# Shaping a minibinder against a DUF736 domain-containing protein

The target is a DUF736 domain-containing protein, with the sequence: MADLINFIRFNDNGTLAGNIAALDFDFDITGEELNSTNPKAPVYRLYGVSPRGRKIEVGGIWRQTNQSGEEYLQLTAATPSRAFRANLGKFPGQDDDDLMTVIPWS

The starting binder is: SAKIERYVEYVRAYEQFLGAEAVEEIARALREHGRDLAAMERFFDSLERRLAGRDLQAAFYVANLGQLFAYFHRENFQ

Predicted starting complex, target first:
Amino acid sequence: MADLINFIRFNDNGTLAGNIAALDFDFDITGEELNSTNPKAPVYRLYGVSPRGRKIEVGGIWRQTNQSGEEYLQLTAATPSRAFRANLGKFPGQDDDDLMTVIPWS
Amino acid sequence: SAKIERYVEYVRAYEQFLGAEAVEEIARALREHGRDLAAMERFFDSLERRLAGRDLQAAFYVANLGQLFAYFHRENFQ
Repeated sequence: MADLINFIRFNDNGTLAGNIAALDFDFDITGEELNSTNPKAPVYRLYGVSPRGRKIEVGGIWRQTNQSGEEYLQLTAATPSRAFRANLGKFPGQDDDDLMTVIPWS
Repeated sequence: SAKIERYVEYVRAYEQFLGAEAVEEIARALREHGRDLAAMERFFDSLERRLAGRDLQAAFYVANLGQLFAYFHRENFQ
């Protein structure tokens, strides 16, 4: 069975782990909850791992609101080839609120 | 089933990459064979192979949807 791609699991301790991938990149990410008073700040800061094993900030997750007033989570990350944007969605057929899918934006 | 329809809704989020025909083909397969993991694995593999010759990005997302479906099936029907 191949490993999952494009997913995020939120841990109870305010961290997360997951993967982002497209045709031109595939890497694992971790993240840490950001408790900022700035309402425009991300809710999570995201990290990748460099080839030498260094933790590198690559992006964040932001709480956003669509035109209907519904809240959603948006992910933005730098990748080796381009900026990557995605929405987080509920993992299909799961009641576990801690597991989400990464749905590429374009 | 309700769980299969949730997976169909998830597949629809990929329509801009797959096109409407592929999405509807996947939806039909899910509704007809969604509890049969082996049948669905064969379906996703066949669709990926068809697309790989003409649309590598679509083939990539079909492969991803197939891998995710295997996980979904394990969590919901086993």

All structures and binding effects here are computed predictions, not measurements.

## Helix 4 and the target's N-terminus

Asn64, on binder helix 4, rests against target Ile5. True or false: N64M strengthens predicted binding?

True, and by a wide margin. Met64 lies against target Ile5 and Asn6, while binder Tyr14 gains a hydrogen bond to the backbone of target Val102. A flexible, nonpolar side chain probably suits the isoleucine better than a polar amide does. This design becomes the baseline, the best so far, on which further mutations are made and judged.

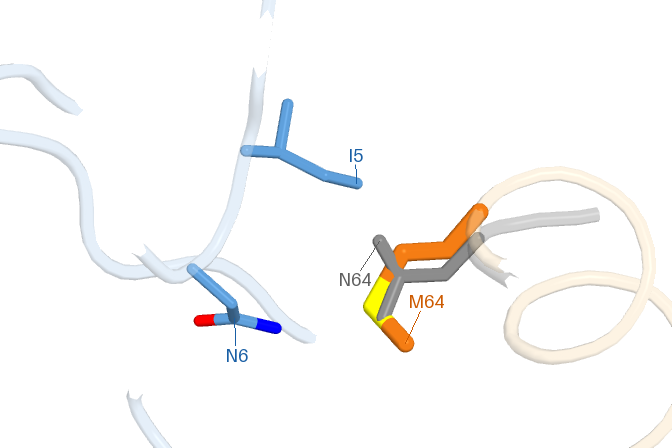
N64M beside target Ile5 and Asn6, with the old side chain in gray, the new one in orange and target residues in blue. Here and below, any dashes link polar atoms that lie close in one sampled model; the text follows the consensus of the predictions, so the two can differ.

## Around target Phe91 and the C-terminal strand

Binder Arg6, on helix 1, grazes the target loop from Lys90 to Gly93, and Gln57, on helix 4, just reaches target Leu23. Consider R6Y with Q57F. Does the pair raise, lower or preserve modelled binding?

It lowers it sharply, and the baseline stands. The binder cannot be placed reliably on the target, so no contacts tell us which mutation is responsible.

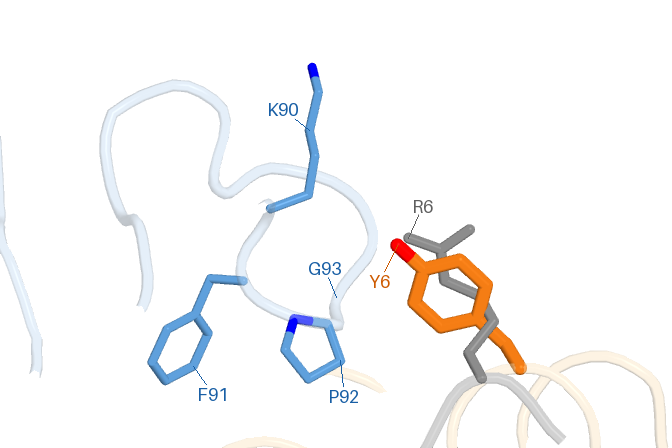
R6Y beside target Lys90, Phe91, Pro92 and Gly93.

Besides bonding to target Val102, binder Tyr14 covers target Ile103 and Pro104. Binder Tyr71 sits against target Leu4, Phe91 and Leu99 and hydrogen-bonds to Gln94. After Y14V and Y71V, is the binder expected to bind more or less avidly?

Less avidly, it seems, so neither is kept. Val14 only brushes target Ile103, and Val71 retains just target Phe91. Valine is probably too short to replace these rings, though we cannot divide the loss between them.

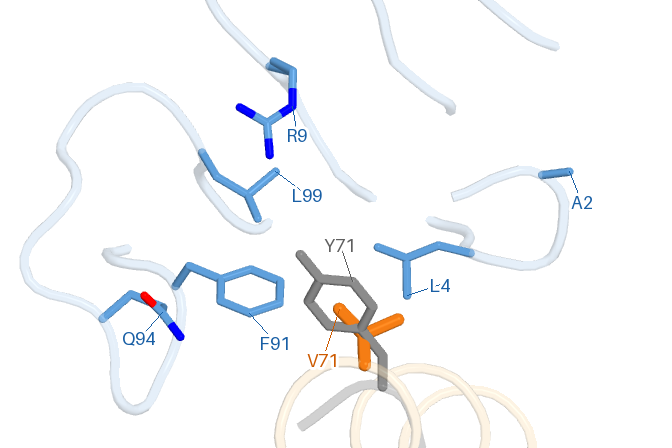
Y71V among target Leu4, Phe91, Gln94 and Leu99.

Stay with binder Tyr71 and its nonpolar target neighbors Leu4, Phe91 and Leu99. Can you tell me what Y71D alone does to predicted affinity?

It lowers it greatly. Asp71 scarcely reaches target Leu4. Farther away, binder Phe60 loses target Leu23, and binder Gln16 trades its bond to the target's Trp105 backbone for contact with Ser106. A short, charged side chain likely makes a poor cover for this greasy patch. Tyr71 stays.

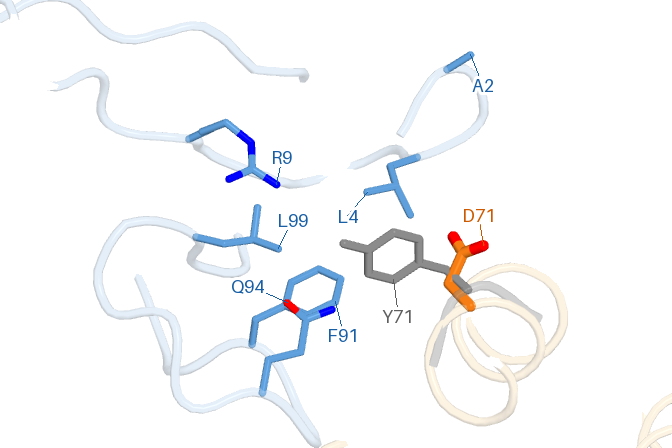
Y71D with target Leu4, Phe91, Gln94 and Leu99.

Binder Gln16 hydrogen-bonds to the backbone of target Trp105. True or false: Q16R improves computed binding?

False; it is essentially unchanged, and the baseline keeps glutamine. Arg16 bonds to the same backbone. Both side chains can donate hydrogen bonds, which may be all this spot asks of them.

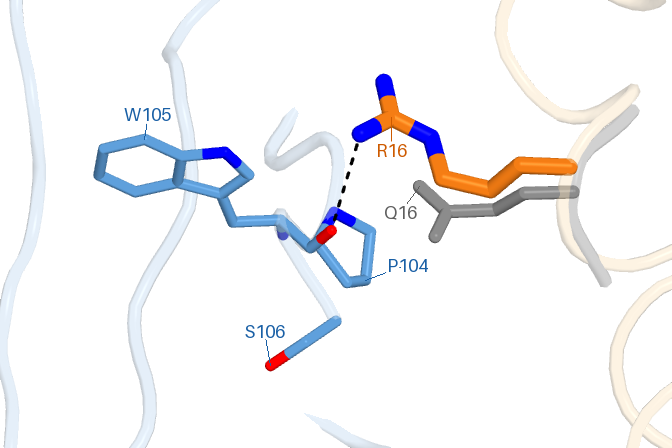
Q16R near target Pro104, Trp105 and Ser106.

Binder Tyr10 lies against target Pro92 and Thr101. Consider Y10R. Is predicted binding raised, lowered or preserved?

Lowered, and severely, so Tyr10 remains. No dependable arrangement of the complex emerges. Aromatic rings often stack well on proline, and a flexible, charged arginine may fail to supply that surface, but we have no new contacts to check this against.

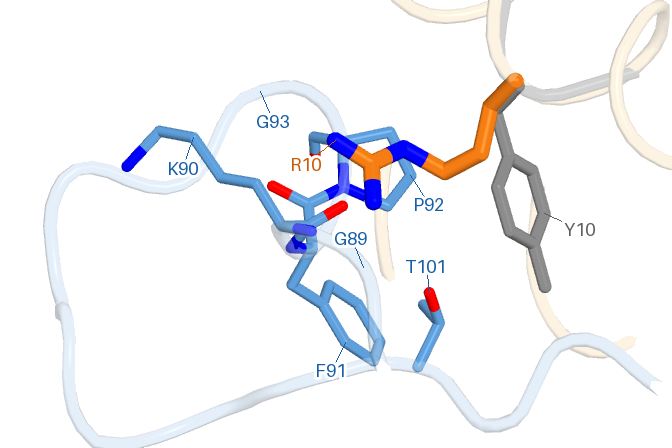
Y10R laid onto the earlier design's pose, near target Phe91, Pro92 and Thr101.

Binder Tyr14 touches target Ile103 and Pro104 and bonds to the Val102 backbone, while binder Gln67 only skims target Asp3 and Ile5. After Y14F and Q67R, does the modelled binder hold on more or less avidly?

Much more avidly, it seems, and both mutations enter the baseline. Phe14 gives up the hydrogen bond but keeps the ring's packing, and Arg67 bonds to the backbone of target Asp3. Arginine's reach and its positive charge near an acidic residue may help, although neither mutation is tested alone.

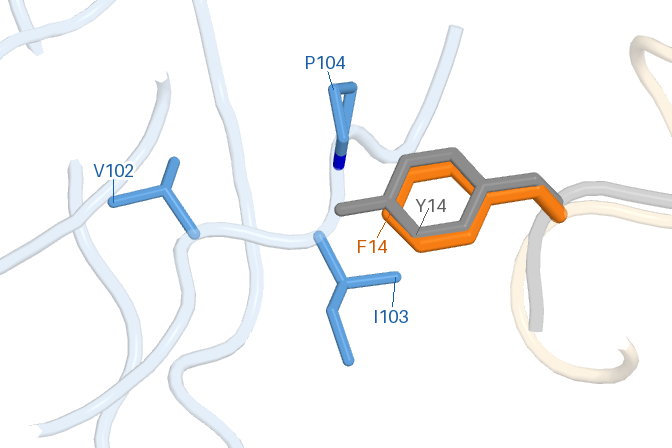
Y14F against target Val102, Ile103 and Pro104.

In this baseline, binder Tyr10 still meets target Pro92 and Thr101, and binder Tyr71 meets target Met1, Leu4, Phe91 and Leu99. What would you say Y10F with Y71R does to predicted affinity?

It lowers it steeply, and the pair is dropped. Phe10 keeps the tyrosine's contacts. Arg71 keeps much of its packing but loses target Met1 and comes close to target Arg9, while binder Phe14 slips off target Pro104. Repulsion between the arginines is a plausible cause, though this design alone cannot establish it.

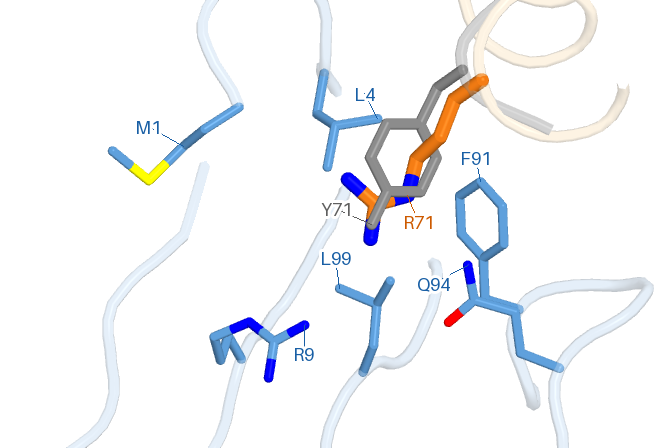
Y71R among target Met1, Leu4, Arg9, Phe91 and Leu99.

## The target's Leu23 patch and Pro92 loop

Binder Phe60 nestles against target Ile5, Ala21, Ala22 and Leu23. True or false: F60Y tightens modelled binding?

False; it gets weaker, and phenylalanine stays. Tyr60 holds target Ala22 and Leu23 but loses Ile5 and Ala21. A hydroxyl is costly to bury without a partner, so it may push the ring out of this nonpolar seat.

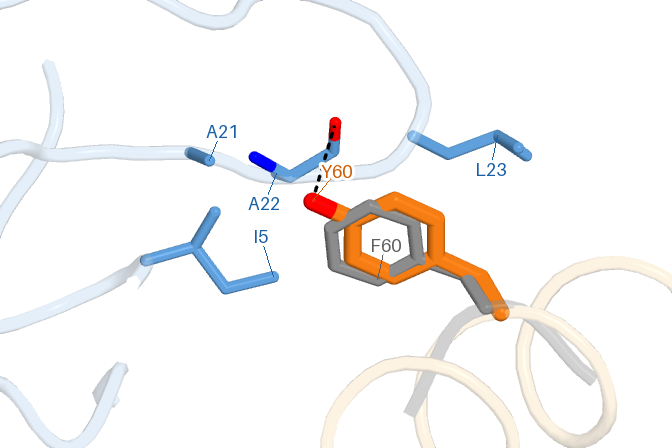
F60Y beside target Ile5, Ala21, Ala22 and Leu23.

Binder Arg6 now sits near the like charge of target Lys90, and binder Gln57 is at the fringe of target Leu23. Consider R6F with Q57F. Do they raise, lower or preserve predicted binding?

They lower it by a lot, and neither is kept. Phe6 finds no lasting partner, while Phe57 settles on target Leu23. Binder Phe14 loses target Pro104, binder Arg67 loses its bond to target Asp3, and binder Leu68 shifts from target Leu4 to Pro92. Q57F has now appeared in two poor designs, hinting that its bulk unsettles the fit, but both also carry a ring at binder position 6.

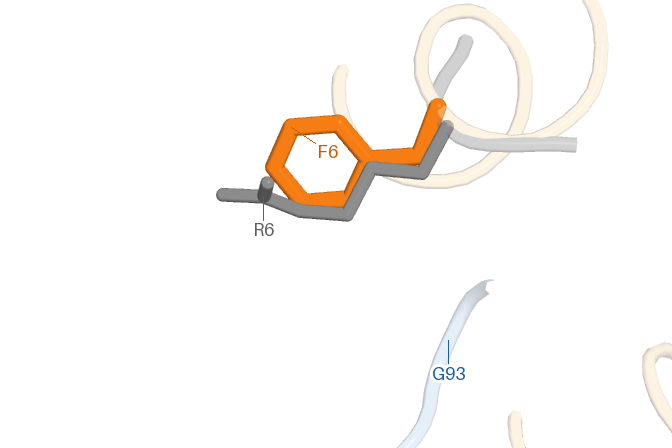
R6F near target Gly93.

Return to binder Tyr10, on target Pro92 and Thr101. After Y10F by itself, is computed binding more or less avid?

Apparently neither; it looks unchanged, and the baseline stays. Phe10 touches the same residues, although binder Phe14 loses target Pro104 and binder Arg67 loses its bond to target Asp3. The ring seems to matter more than the hydroxyl. This also points to Y71R as the damaging half of the earlier pair.

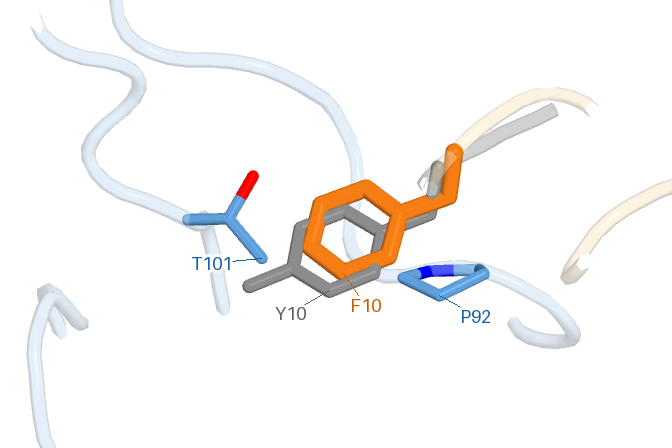
Y10F against target Pro92 and Thr101.

Binder Tyr10 covers target Pro92 and Thr101, and binder Phe60 covers target Ile5 and Ala21 through Leu23. Can you tell me what Y10F with F60D does to expected affinity?

It lowers it drastically, leaving no trustworthy bound structure, and the design is set aside. Since Y10F alone is tolerated, F60D is the likely cause: it removes a broad ring and offers a charge to a nonpolar surface.

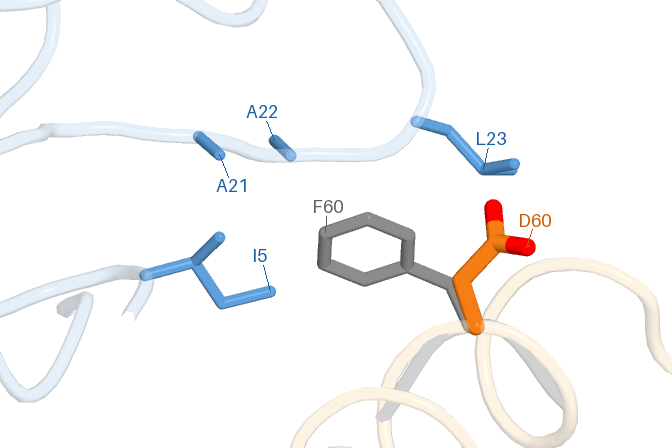
F60D laid onto the earlier design's pose, with target Ile5, Ala21, Ala22 and Leu23.

Binder Arg6 neighbors target Lys90, and binder Phe14 rests on target Ile103 and Pro104. True or false: R6E with F14Y strengthens predicted binding?

False; it stays about the same, and neither is adopted. Yet Glu6 forms a salt bridge with target Lys90, touches Pro92 and bonds to the Gly93 backbone. Tyr14 regains its bond to target Val102, and binder Leu68 moves from target Leu4 to Pro92. The new polar contacts may only repay the cost of shedding water, or the mutations may offset each other.

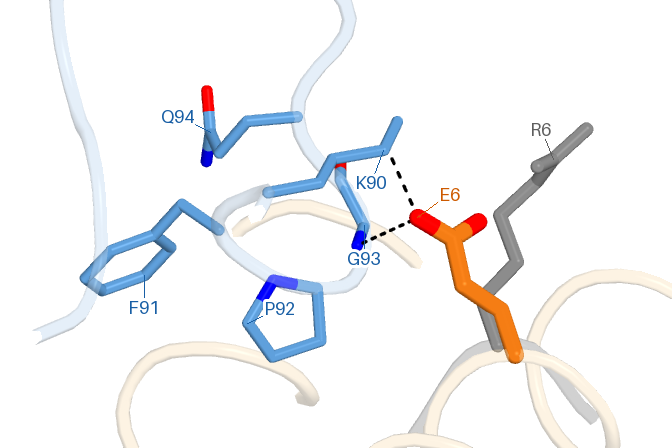
R6E along the target loop from Lys90 to Gln94.

## Helices 1 and 4 against the target's chain ends and Leu23

Binder Phe17 leans on target Pro104 and Ser106, while binder Gln57 hardly meets target Leu23. Consider F17I with Q57L. Does modelled binding rise, fall or hold?

It falls a long way, so the baseline stands. Ile17 keeps the same partners, and Leu57 engages target Leu23. However, binder Gln16 loses its bond to target Trp105, and binder Leu68 and Tyr71 lose target Leu4 and Leu99, respectively. Either mutation might be altering how the helices sit.

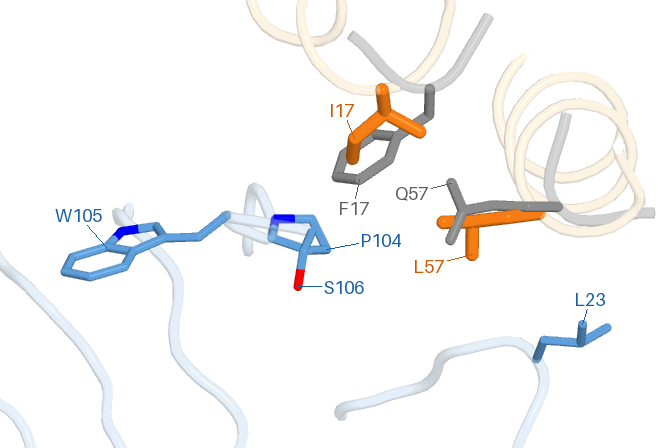
F17I and Q57L with target Leu23, Pro104, Trp105 and Ser106.

Take binder Phe17 alone, again on target Pro104 and Ser106. After F17P, should we expect more or less avid binding?

Far less avid, the prediction says, and Phe17 stays. Pro17 reaches only target Ser106, and binder Gln16, Leu68 and Tyr71 suffer the same losses as in the previous design. That shared pattern suggests the missing ring matters in both. Proline, which lacks a backbone amide hydrogen, may also distort helix 1.

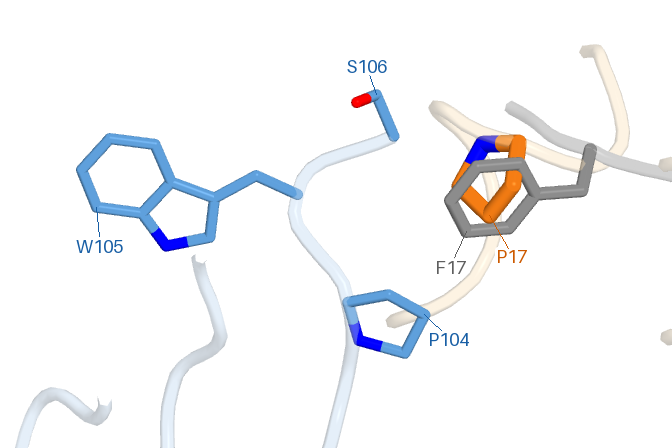
F17P beside target Pro104, Trp105 and Ser106.

Binder Arg6 lies near target Lys90, and binder Ala13 touches target Ile103. What do you suppose R6T with A13I does to predicted affinity?

It leaves it about unchanged, and neither is carried forward. Thr6 brushes target Gly93, and Ile13 stays on target Ile103. Binder Tyr10 gains a hydrogen bond to target Thr101, binder Phe14 loses target Pro104, and binder Leu68 swaps target Leu4 for Pro92. These gains and losses may simply balance.

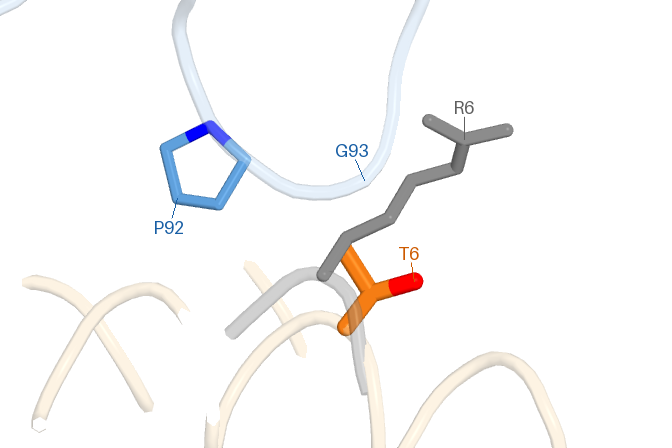
R6T near target Pro92 and Gly93.

Binder Ala13 sits on target Ile103, and binder Phe60 spans target Ile5, Ala21, Ala22 and Leu23. True or false: A13E with F60S improves computed binding?

False; it gets much weaker, with no convincing placement of the binder, and both are discarded. Losing the ring would fit the other results at binder position 60, but a charge beside target Ile103 could hurt too.

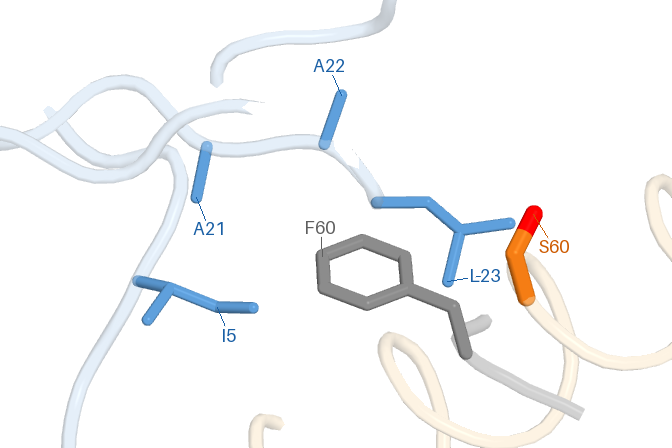
F60S laid onto the earlier design's pose, beside target Ile5, Ala21, Ala22 and Leu23.

Binder Leu68 contacts target Leu4, Ile5 and Phe91. Consider L68N. Does it raise, lower or preserve predicted binding?

It raises it, and the mutation joins the baseline. Asn68 still meets target Leu4 and Phe91 and now hydrogen-bonds to the Ile5 backbone. Binder Tyr71 gains a hydrogen bond to target Arg9, while binder Arg67 loses its bond to target Asp3 and gains contact with Ile5. Even nonpolar residues have a polar backbone, and a well-placed amide probably profits from it here.

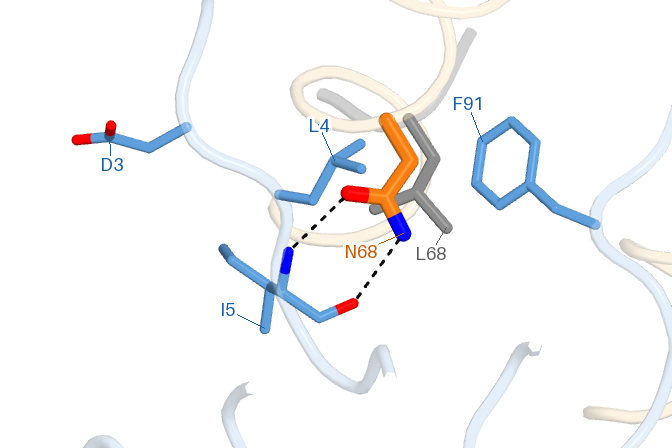
L68N among target Asp3, Leu4, Ile5 and Phe91.

## The whole interface

The best design carries Y14F, N64M, Q67R and L68N. It is predicted to bind far better than the start, and its interface is modelled with confidence.

Its sequence is: SAKIERYVEYVRAFEQFLGAEAVEEIARALREHGRDLAAMERFFDSLERRLAGRDLQAAFYVAMLGRNFAYFHRENFQ

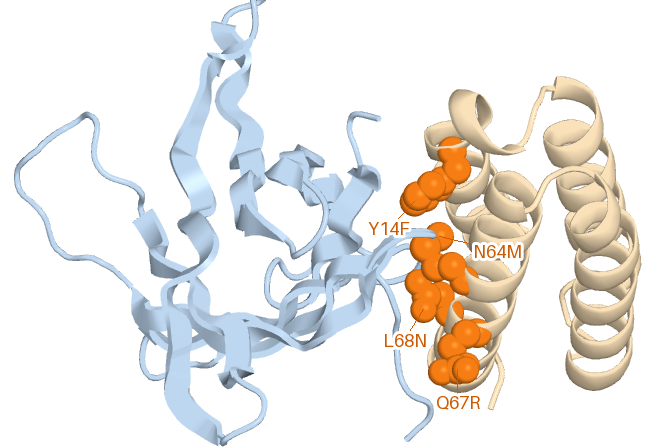
The final complex, with the target in pale blue, the binder in pale orange and the side chains that differ from the start as orange spheres.

So what does this target want from a binder? On helix 1, the predictions favor aromatic rings: tyrosine or phenylalanine at position 10 against target Pro92 and Thr101, a ring at 14 over target Ile103 and Pro104, and phenylalanine at 17 beside target Pro104 and Ser106. Either glutamine or arginine at 16 can bond to the target's Trp105 backbone.

On helix 4, they favor phenylalanine at 60 on target Ala21 through Leu23, methionine at 64 over target Ile5, asparagine at 68 to meet that residue's backbone, and tyrosine at 71 against target Leu4, Phe91 and Leu99. Arginine at 67 is favored in combination with binder Phe14.

The predictions argue against arginine at binder position 10, proline at 17, added polarity at 60, and small or charged residues at 71. Large nonpolar residues at 57 and rings at 6 appear only in poor designs, though always alongside another mutation. Extra contacts bring no assured predicted gain, so the safer course is to keep the aromatic packing on both helices intact and build around it.